# Editing a minibinder against a GntR family transcriptional regulator

Target sequence: MNRSTDATPVSGSSKRTGPVIDDSKPIFRQIAEMVENDIVDGRLAEEAQVPSTNEFAAFHRINPATAAKGVNRLVDDGILYKRRGIGMFVATGARAVLLGRRREDFYEQFVRPLAREARKLGIDGGQLAEMLARERGGQEQEGNAMNQKEGAL

Starting binder sequence: MEREFRELDRLARELSPEDAAYYFYHANRIRAVAARGSPGALREARDMLRYLRFWSRRSYELRYGRPYRPR

Backbone model:
């Protein structure tokens, strides 16, 4: 069952090294997320051939059928497409679609909960704006160093 | 397979220290799988290596803005 999810031990920072497989969520979803992250990060270029599900499964020590389920989810979503007999490829426009979804989800995942909690704590919109501005300014000071925003020091 | 490892080892030395460590960790895993020697293990190791090559070459391209040129 799930104990066969032998995630490759990944030490450390997740910043641009490979993804981490764990037991906290369905393996096929983690597989789809790994491919999506590679597209967003540019590691999988649009129209490039994606490594085969067998290659992906062998490297990450996951069941090939489970890997196929994760990848097929991306085909169903139009992020990947199949060329019969050849393999799977990143669809033109996939990166923009994925970034658009993350931007749409940003409000629901981060802004709405933030606003709800701020209301409970009596933090008004001006106070929120100051907090965001301070966080942005703090990043700019470190970000001279910045990193990813990058990478500069 | 050893020839391909030599090429990728050279490539990996041009990556960031963290990416190079990732490469060498997994390259050693793949060598261990191949050392089992059975046809199934060799096929598995080859599939793993194709993935690691893909990963390594793209990591190089992201770092340097151009494809890796072996030689």
């Amino acid at each position: 069952m799930n104990r066969s999810t032998d995630a490759t031990p990944v030490s450390g920072s997740s910043k641009r090294t490979g993804p981490v497989i764990d037991d906290s969520k369905p393996i096929f979803r983690q597989i789809a997320e790994m491919v999506e992250n590679d597209i967003v990060d540019g590691r999988l270029a649009e129209e490039a051939q994606v490594p085969s599900t067998n290659e992906f499964a062998a490297f990450h020590r996951i069941n090939p059928a489970t890997a196929a389920k994760g990848v097929n989810r991306l085909v169903d979503d139009g992020i990947l497409y199949k060329r019969r007999g050849i393999g799977m490829f990143v669809a033109t426009g996939a990166r923009a679609v994925l970034l658009g979804r993350r931007r749409e989800d940003f409000y629901e995942q981060f802004v709405r909960p933030l606003a709800r909690e701020a209301r409970k704590l009596g933090i008004d919109g001006g106070q929120l704006a100051e907090m965001l501005a301070r966080e942005r300014g703090g990043q700019e000071q470190e970000g001279n160093a910045m990193n990813q925003k990058e990478g500069a020091l | 397979m050893e020839r391909e490892f030599r090429e990728l080892d050279r490539l990996a030395r041009e990556l960031s220290p963290e990416d190079a460590a990732y490469y060498f960790y997994h390259a050693n895993r793949i060598r261990a799988v191949a050392a089992r020697g059975s046809p199934g293990a060799l096929r598995e190791a080859r599939d793993m290596l194709r993935y690691l090559r893909f990963w390594s070459r793209r990591s190089y391209e992201l770092r340097y803005g151009r494809p890796y040129r072996p030689r």

The target was a GntR family transcriptional regulator from the Terrabacteria group, and the binder was a 71-residue minibinder. The site centered on a target helix carrying E55, F56, A58, F59 and H60. Loops flanked it, contributing R16 to P19, G42 to L44, Q49 to P51, and R61.

The binder met this surface with its second and third helices. Binder Y22, H26, M48, Y51 and L52 gathered around target F59, while the later turns of helix 3 ran past target G42, R43 and L44.

All structures and outcomes described here were computed from predicted interfaces, and none was measured. Each variant was made from, and compared with, the best design so far, called the template.

## 1. E18R + R29A

E18R + R29A was evaluated for its effect on binding, and the prediction was strongly unfavorable. In the template, both residues lay on helix 2, where E18 formed a salt bridge with target R16 and R29 hydrogen-bonded to the backbone of target F59. The variant could not be placed reliably on the target. Facing R16 with another positive charge may have hurt, as may removing the hydrogen-bonding side chain at position 29.

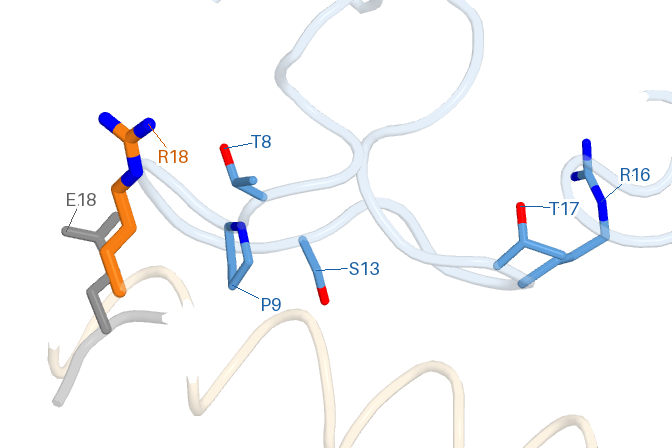
E18R near target R16 and T17, with the old side chain in gray, the new one in orange and target residues in blue. Each close-up shows one of several predicted models, with close polar atoms joined by dashes; only those that persist from model to model count as bonds in the text.

## 2. Y22R + R50E

The Y22R + R50E variant was predicted to bind much less strongly. Y22, on helix 2, had rested against target T17, G18 and F59, and R50, on helix 3, against target E55. No dependable bound arrangement emerged. Plausibly, arginine was a poor substitute for the aromatic ring, and glutamate brought repulsion beside E55.

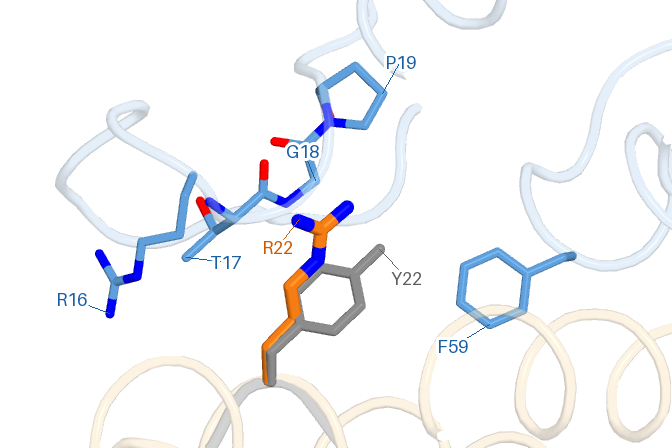
Y22R, with the variant laid onto the template's pose, near target T17, G18 and F59.

## 3. Y22R + Y25F + R50K

Introducing Y22R + Y25F + R50K gave a steep decline in predicted binding. The binder's position became uncertain. This time position 50 kept its positive charge beside target E55, and Y25, on helix 2, had no lasting target contact to lose. Suspicion therefore fell on removing the Y22 ring from target F59, although that edit was not isolated.

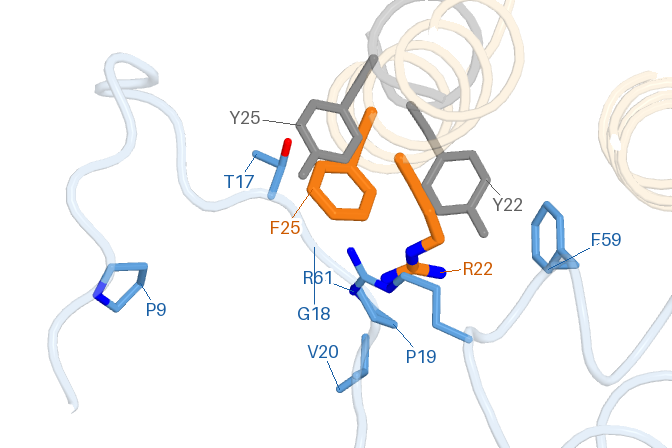
Y25F and Y22R near target G18, P19, F59 and R61.

## 4. D47E + S56A

With D47E + S56A in place, the binder was expected to bind the target worse. Both edits lay on helix 3. E47 touched target E55 as D47 had, keeping an acid beside an acid, and position 56 made no regular contact in either form. Elsewhere, binder E18 lost its contact and salt bridge with target R16, and binder Y51 stopped packing against target H60. These indirect losses may have contributed, since the local contacts explained little.

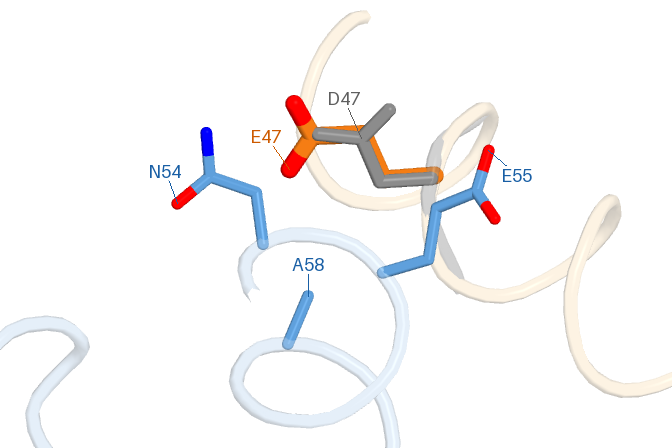
D47E near target N54, E55 and A58.

## 5. H26M + L52D + L62T

The modelled interface after H26M + L52D + L62T was far less stable. H26, on helix 2, and L52, on helix 3, had both leaned on target F59, while L62 had covered target G42 and R43. The variant found no well-defined binding position. L52D was a likely culprit, because burying a carboxylate beside a phenyl ring is costly, but any of the edits could have contributed.

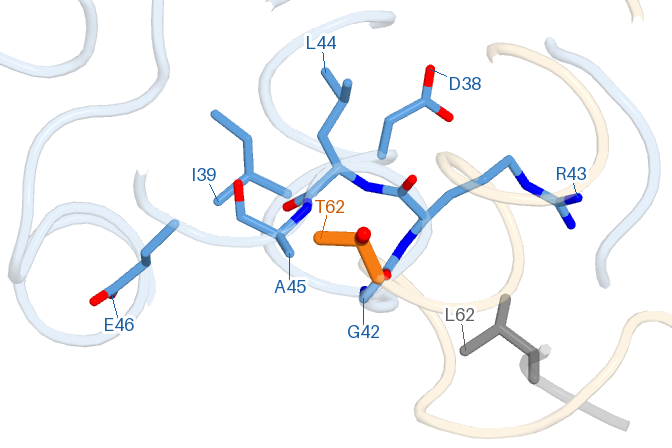
L62T, with the variant laid onto the template's pose, near target G42, R43 and L44.

## 6. Y22Q + R29E + Y51R

For Y22Q + R29E + Y51R, the computed effect on binding was strongly unfavorable. Y51, on helix 3, had nestled among target P51, E55, F56, F59 and H60, hydrogen-bonding to H60. Arginine probably suited this largely nonpolar hollow poorly. The other edits also replaced side chains that had held target F59, and no trustworthy complex was available to separate the effects.

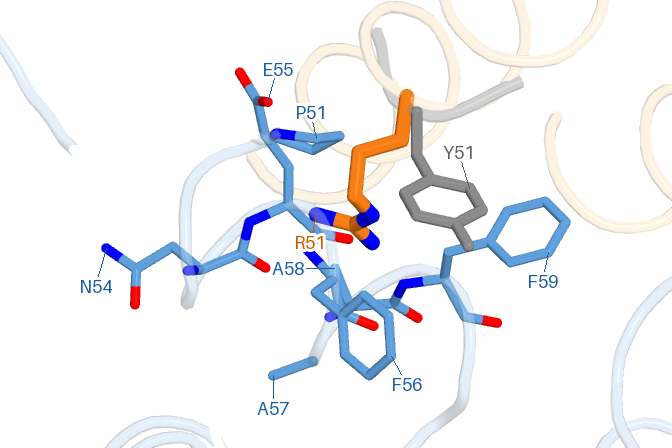
Y51R, with the variant laid onto the template's pose, near target P51, E55, F56 and F59.

## 7. S16A + D19N + R50E

The S16A + D19N + R50E variant was predicted to bind far more weakly. Binder S16 sat in a loop without steady target contact. D19N, on helix 2, removed the charge that had paired with target R16, and R50E again placed an acid by target E55. Poorer charge matching was a reasonable inference, though the variant's placement was unresolved.

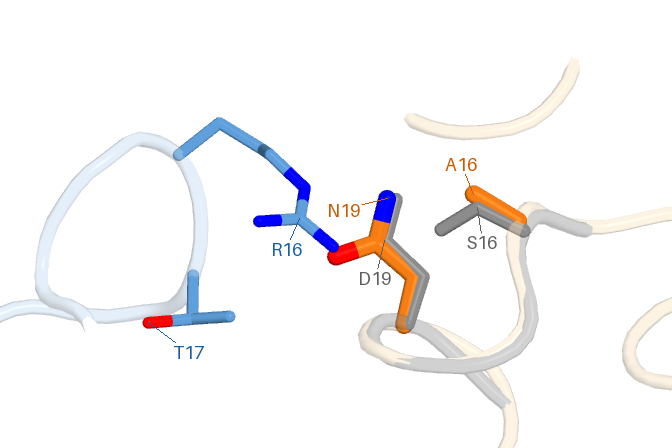
D19N and S16A, with the variant laid onto the template's pose, near target R16 and T17.

## 8. S16M + E18Y + R50K

Introducing S16M + E18Y + R50K produced a large drop in expected binding. Tyrosine could not reproduce the salt bridge from binder E18 to target R16, while lysine kept the charge beside target E55 but changed its shape. Without a reliable bound structure, the contacts did not explain so large a drop.

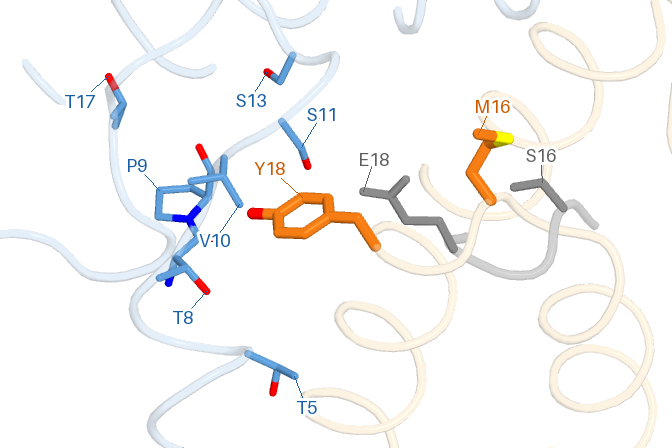
E18Y and S16M near target P9, V10, S13 and T17.

## 9. D47Y + L62F

With D47Y + L62F in place, the binder was predicted to bind far better, and this variant became the template. On helix 3, Y47 lay against target N54 as well as E55, replacing an acid that had sat close to a like charge. F62 covered target G42 and R43, as leucine had, but with a broader, flatter surface. Relief of repulsion and added packing plausibly helped, though neither edit could be credited alone.

The binder also shifted on the target. Its Y22 now met target K15, R16 and F59, and its D19 paired with target R43. Binder E18 lost its salt bridge to target R16, so that pairing was evidently dispensable in the new arrangement.

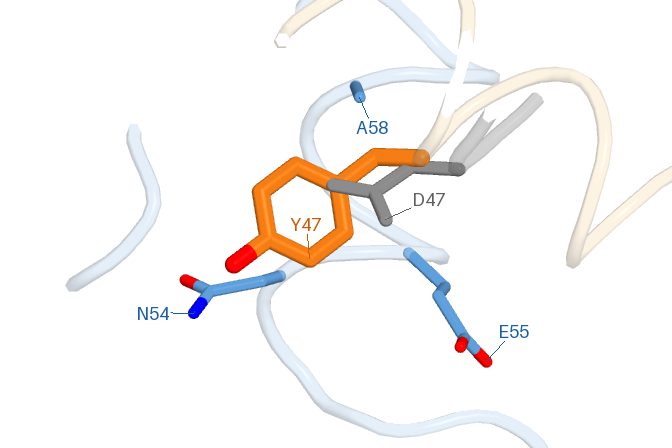
D47Y near target N54, E55 and A58.

## 10. P17V + Y22Q + V33K

After P17V + Y22Q + V33K, the computed interface was much less stable than the new template's. All three positions lay on helix 2, but only Y22 had consistently touched the target, at K15, R16 and F59. The variant had no convincing docked position. Losing the ring was the simplest explanation, although the other edits could have disturbed the binder's own structure.

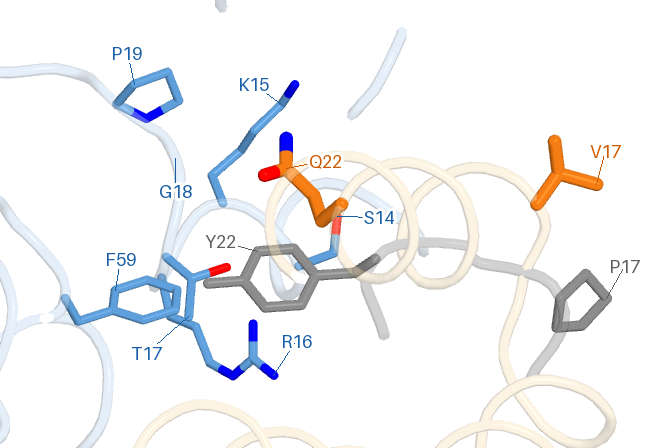
Y22Q and P17V near target K15, R16 and F59.

## 11. D19E + R29Q + Y51H

D19E + R29Q + Y51H was assessed for binding, and the prediction was heavily against it. Glutamate lengthened the side chain that had paired with target R43, and glutamine shortened the one that had reached the backbone of target F59. Histidine kept a ring at position 51 but lacked tyrosine's reach toward target H60. The complex was too uncertain to interpret, but similar chemistry may have failed here for want of the same geometry.

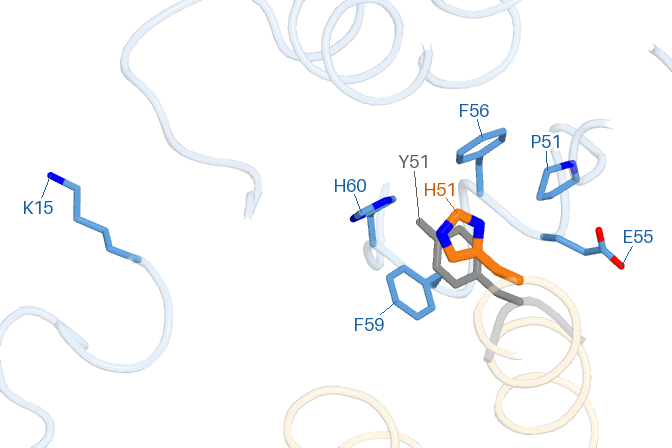
Y51H near target P51, F56, F59 and H60.

## 12. Y22M + M48Q + F54L

The Y22M + M48Q + F54L variant was expected to bind much less strongly. On helix 3, M48 had pressed against target A58 and F59, and F54 against target L44 and P51. Together the edits removed two aromatic rings and put a polar amide beside F59. No settled binding mode was found, plausibly because nonpolar packing had thinned in several places at once.

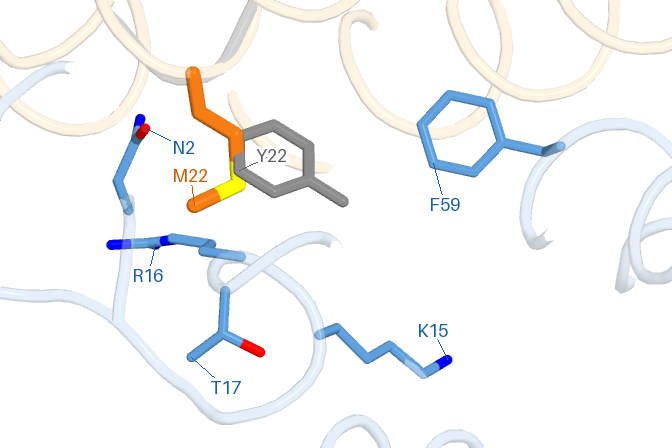
Y22M, with the variant laid onto the template's pose, near target K15, R16 and F59.

## 13. Y22E + E44D

Introducing Y22E + E44D brought a sharp decline in modelled binding. E22 hydrogen-bonded to both the backbone and the side chain of target T17, but gave up tyrosine's packing against K15, R16 and F59. On helix 3, E44 had only grazed target A58 and R61, and D44 grazed A58 alone. The new hydrogen bonds apparently did not repay the lost packing, perhaps because water competes well for exposed polar groups.

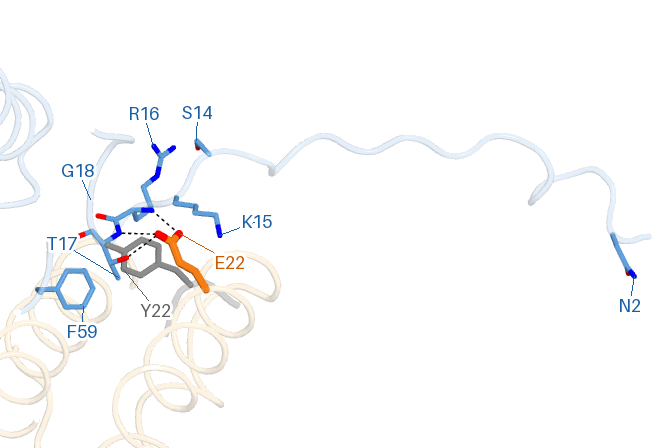
Y22E near target K15, R16, T17 and F59.

## 14. Y25F + F54W + S56T

With Y25F + F54W + S56T in place, the binder was predicted to bind better, and all three edits were carried into the template. W54 kept phenylalanine's contacts with target L44 and P51 and added a hydrogen bond to the backbone of target Q49. Tryptophan can do both because its large ring carries an NH donor. Positions 25 and 56 made no steady target contact before or after, so F54W was the likeliest contributor, though it was not tested alone.

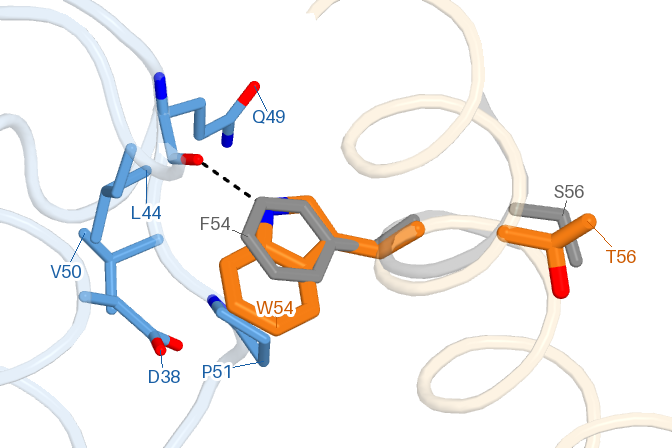
F54W and S56T near target L44, Q49 and P51.

## 15. Y22S + H26L

The predicted interface after Y22S + H26L was far less stable. In this template, binder Y22 lay against target G18, P19 and F59, and binder H26 also touched F59. The variant could not be positioned with confidence. Serine was probably too small to span that surface, and branched leucine may have fitted less well than flat histidine.

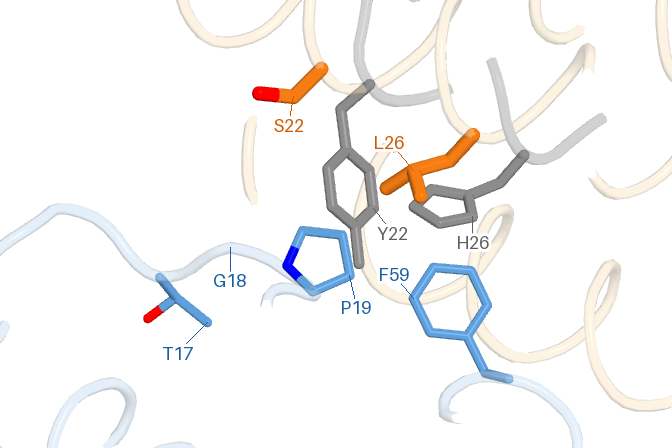
Y22S and H26L near target G18, P19 and F59.

## 16. Y51W + R58V

Y51W + R58V was evaluated, and its computed effect on binding was unfavorable. W51 touched the same target residues as tyrosine but lost the hydrogen bond to H60. Farther along helix 3, R58 had formed a salt bridge with target D38 and a hydrogen bond to the backbone of target R43, despite that residue's like charge. V58 kept only the packing against R43 and L44.

Binder E44 gained a salt bridge to target R61, and binder S59 a hydrogen bond to target R43. These gains apparently did not offset the polar contacts lost.

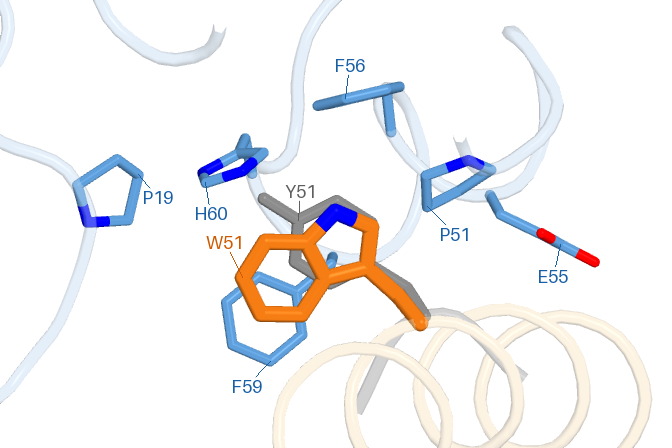
Y51W near target P51, F56, F59 and H60.

## 17. A21Y + R29F

The A21Y + R29F variant was predicted to bind far less strongly. Position 21, on helix 2, had no persistent target contact with either side chain. F29 rested against target R61 and removed the like-charge pairing there, but lost the hydrogen bond to the backbone of target F59. Binder E44 also gained contact with target A58. The hydrogen bond may have been worth more than these gains, though the added bulk at position 21 could also have mattered.

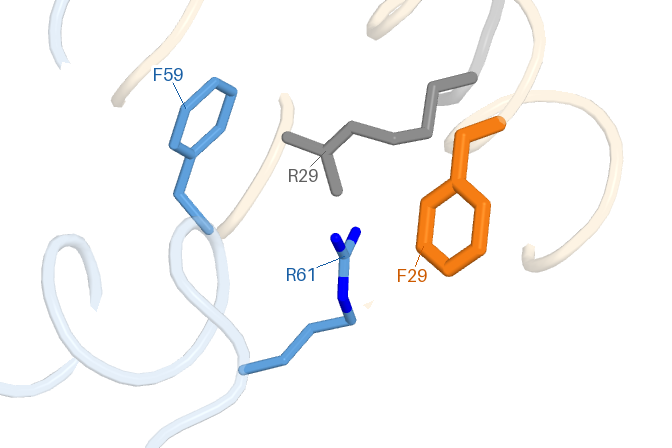
R29F near target F59 and R61.

## The resulting design and what the target wants

The best design was variant 14, carrying Y25F + D47Y + F54W + S56T + L62F relative to the start. It was predicted to bind far better than the starting binder, and its interface was modelled with confidence.

Final binder sequence: MEREFRELDRLARELSPEDAAYYFFHANRIRAVAARGSPGALREARYMLRYLRWWTRRSYEFRYGRPYRPR

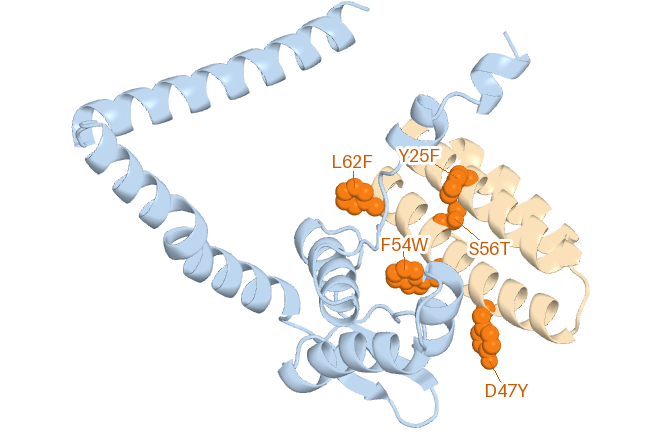
The whole final complex, with the target in pale blue, the binder in pale orange and side chains that differ from the start as orange spheres.

Because every variant combined edits, the preferences at single positions remained inferences. The predictions favored enclosing target F59 with aromatic and nonpolar side chains, supplied by binder Y22, H26, M48, Y51 and L52. They also favored more aromatic surface along helix 3: tyrosine at 47 against target N54 and E55, tryptophan at 54 against L44 and P51, and phenylalanine at 62 against G42 and R43.

The favored designs secured that packing with well-placed polar groups. Binder Y51 reached target H60, W54 the backbone of Q49, and R29 the backbone of F59. Binder R58 and D19 paired with target D38 and R43 respectively, while binder R50 lay against target E55.

The predictions argued against removing the ring at binder position 22, replacing R29 or Y51 even with related residues, placing acids beside target E55, and making the nonpolar contacts around target F59 polar. They favored edits that added to the existing packing while keeping the hydrogen bonds to target F59 and H60.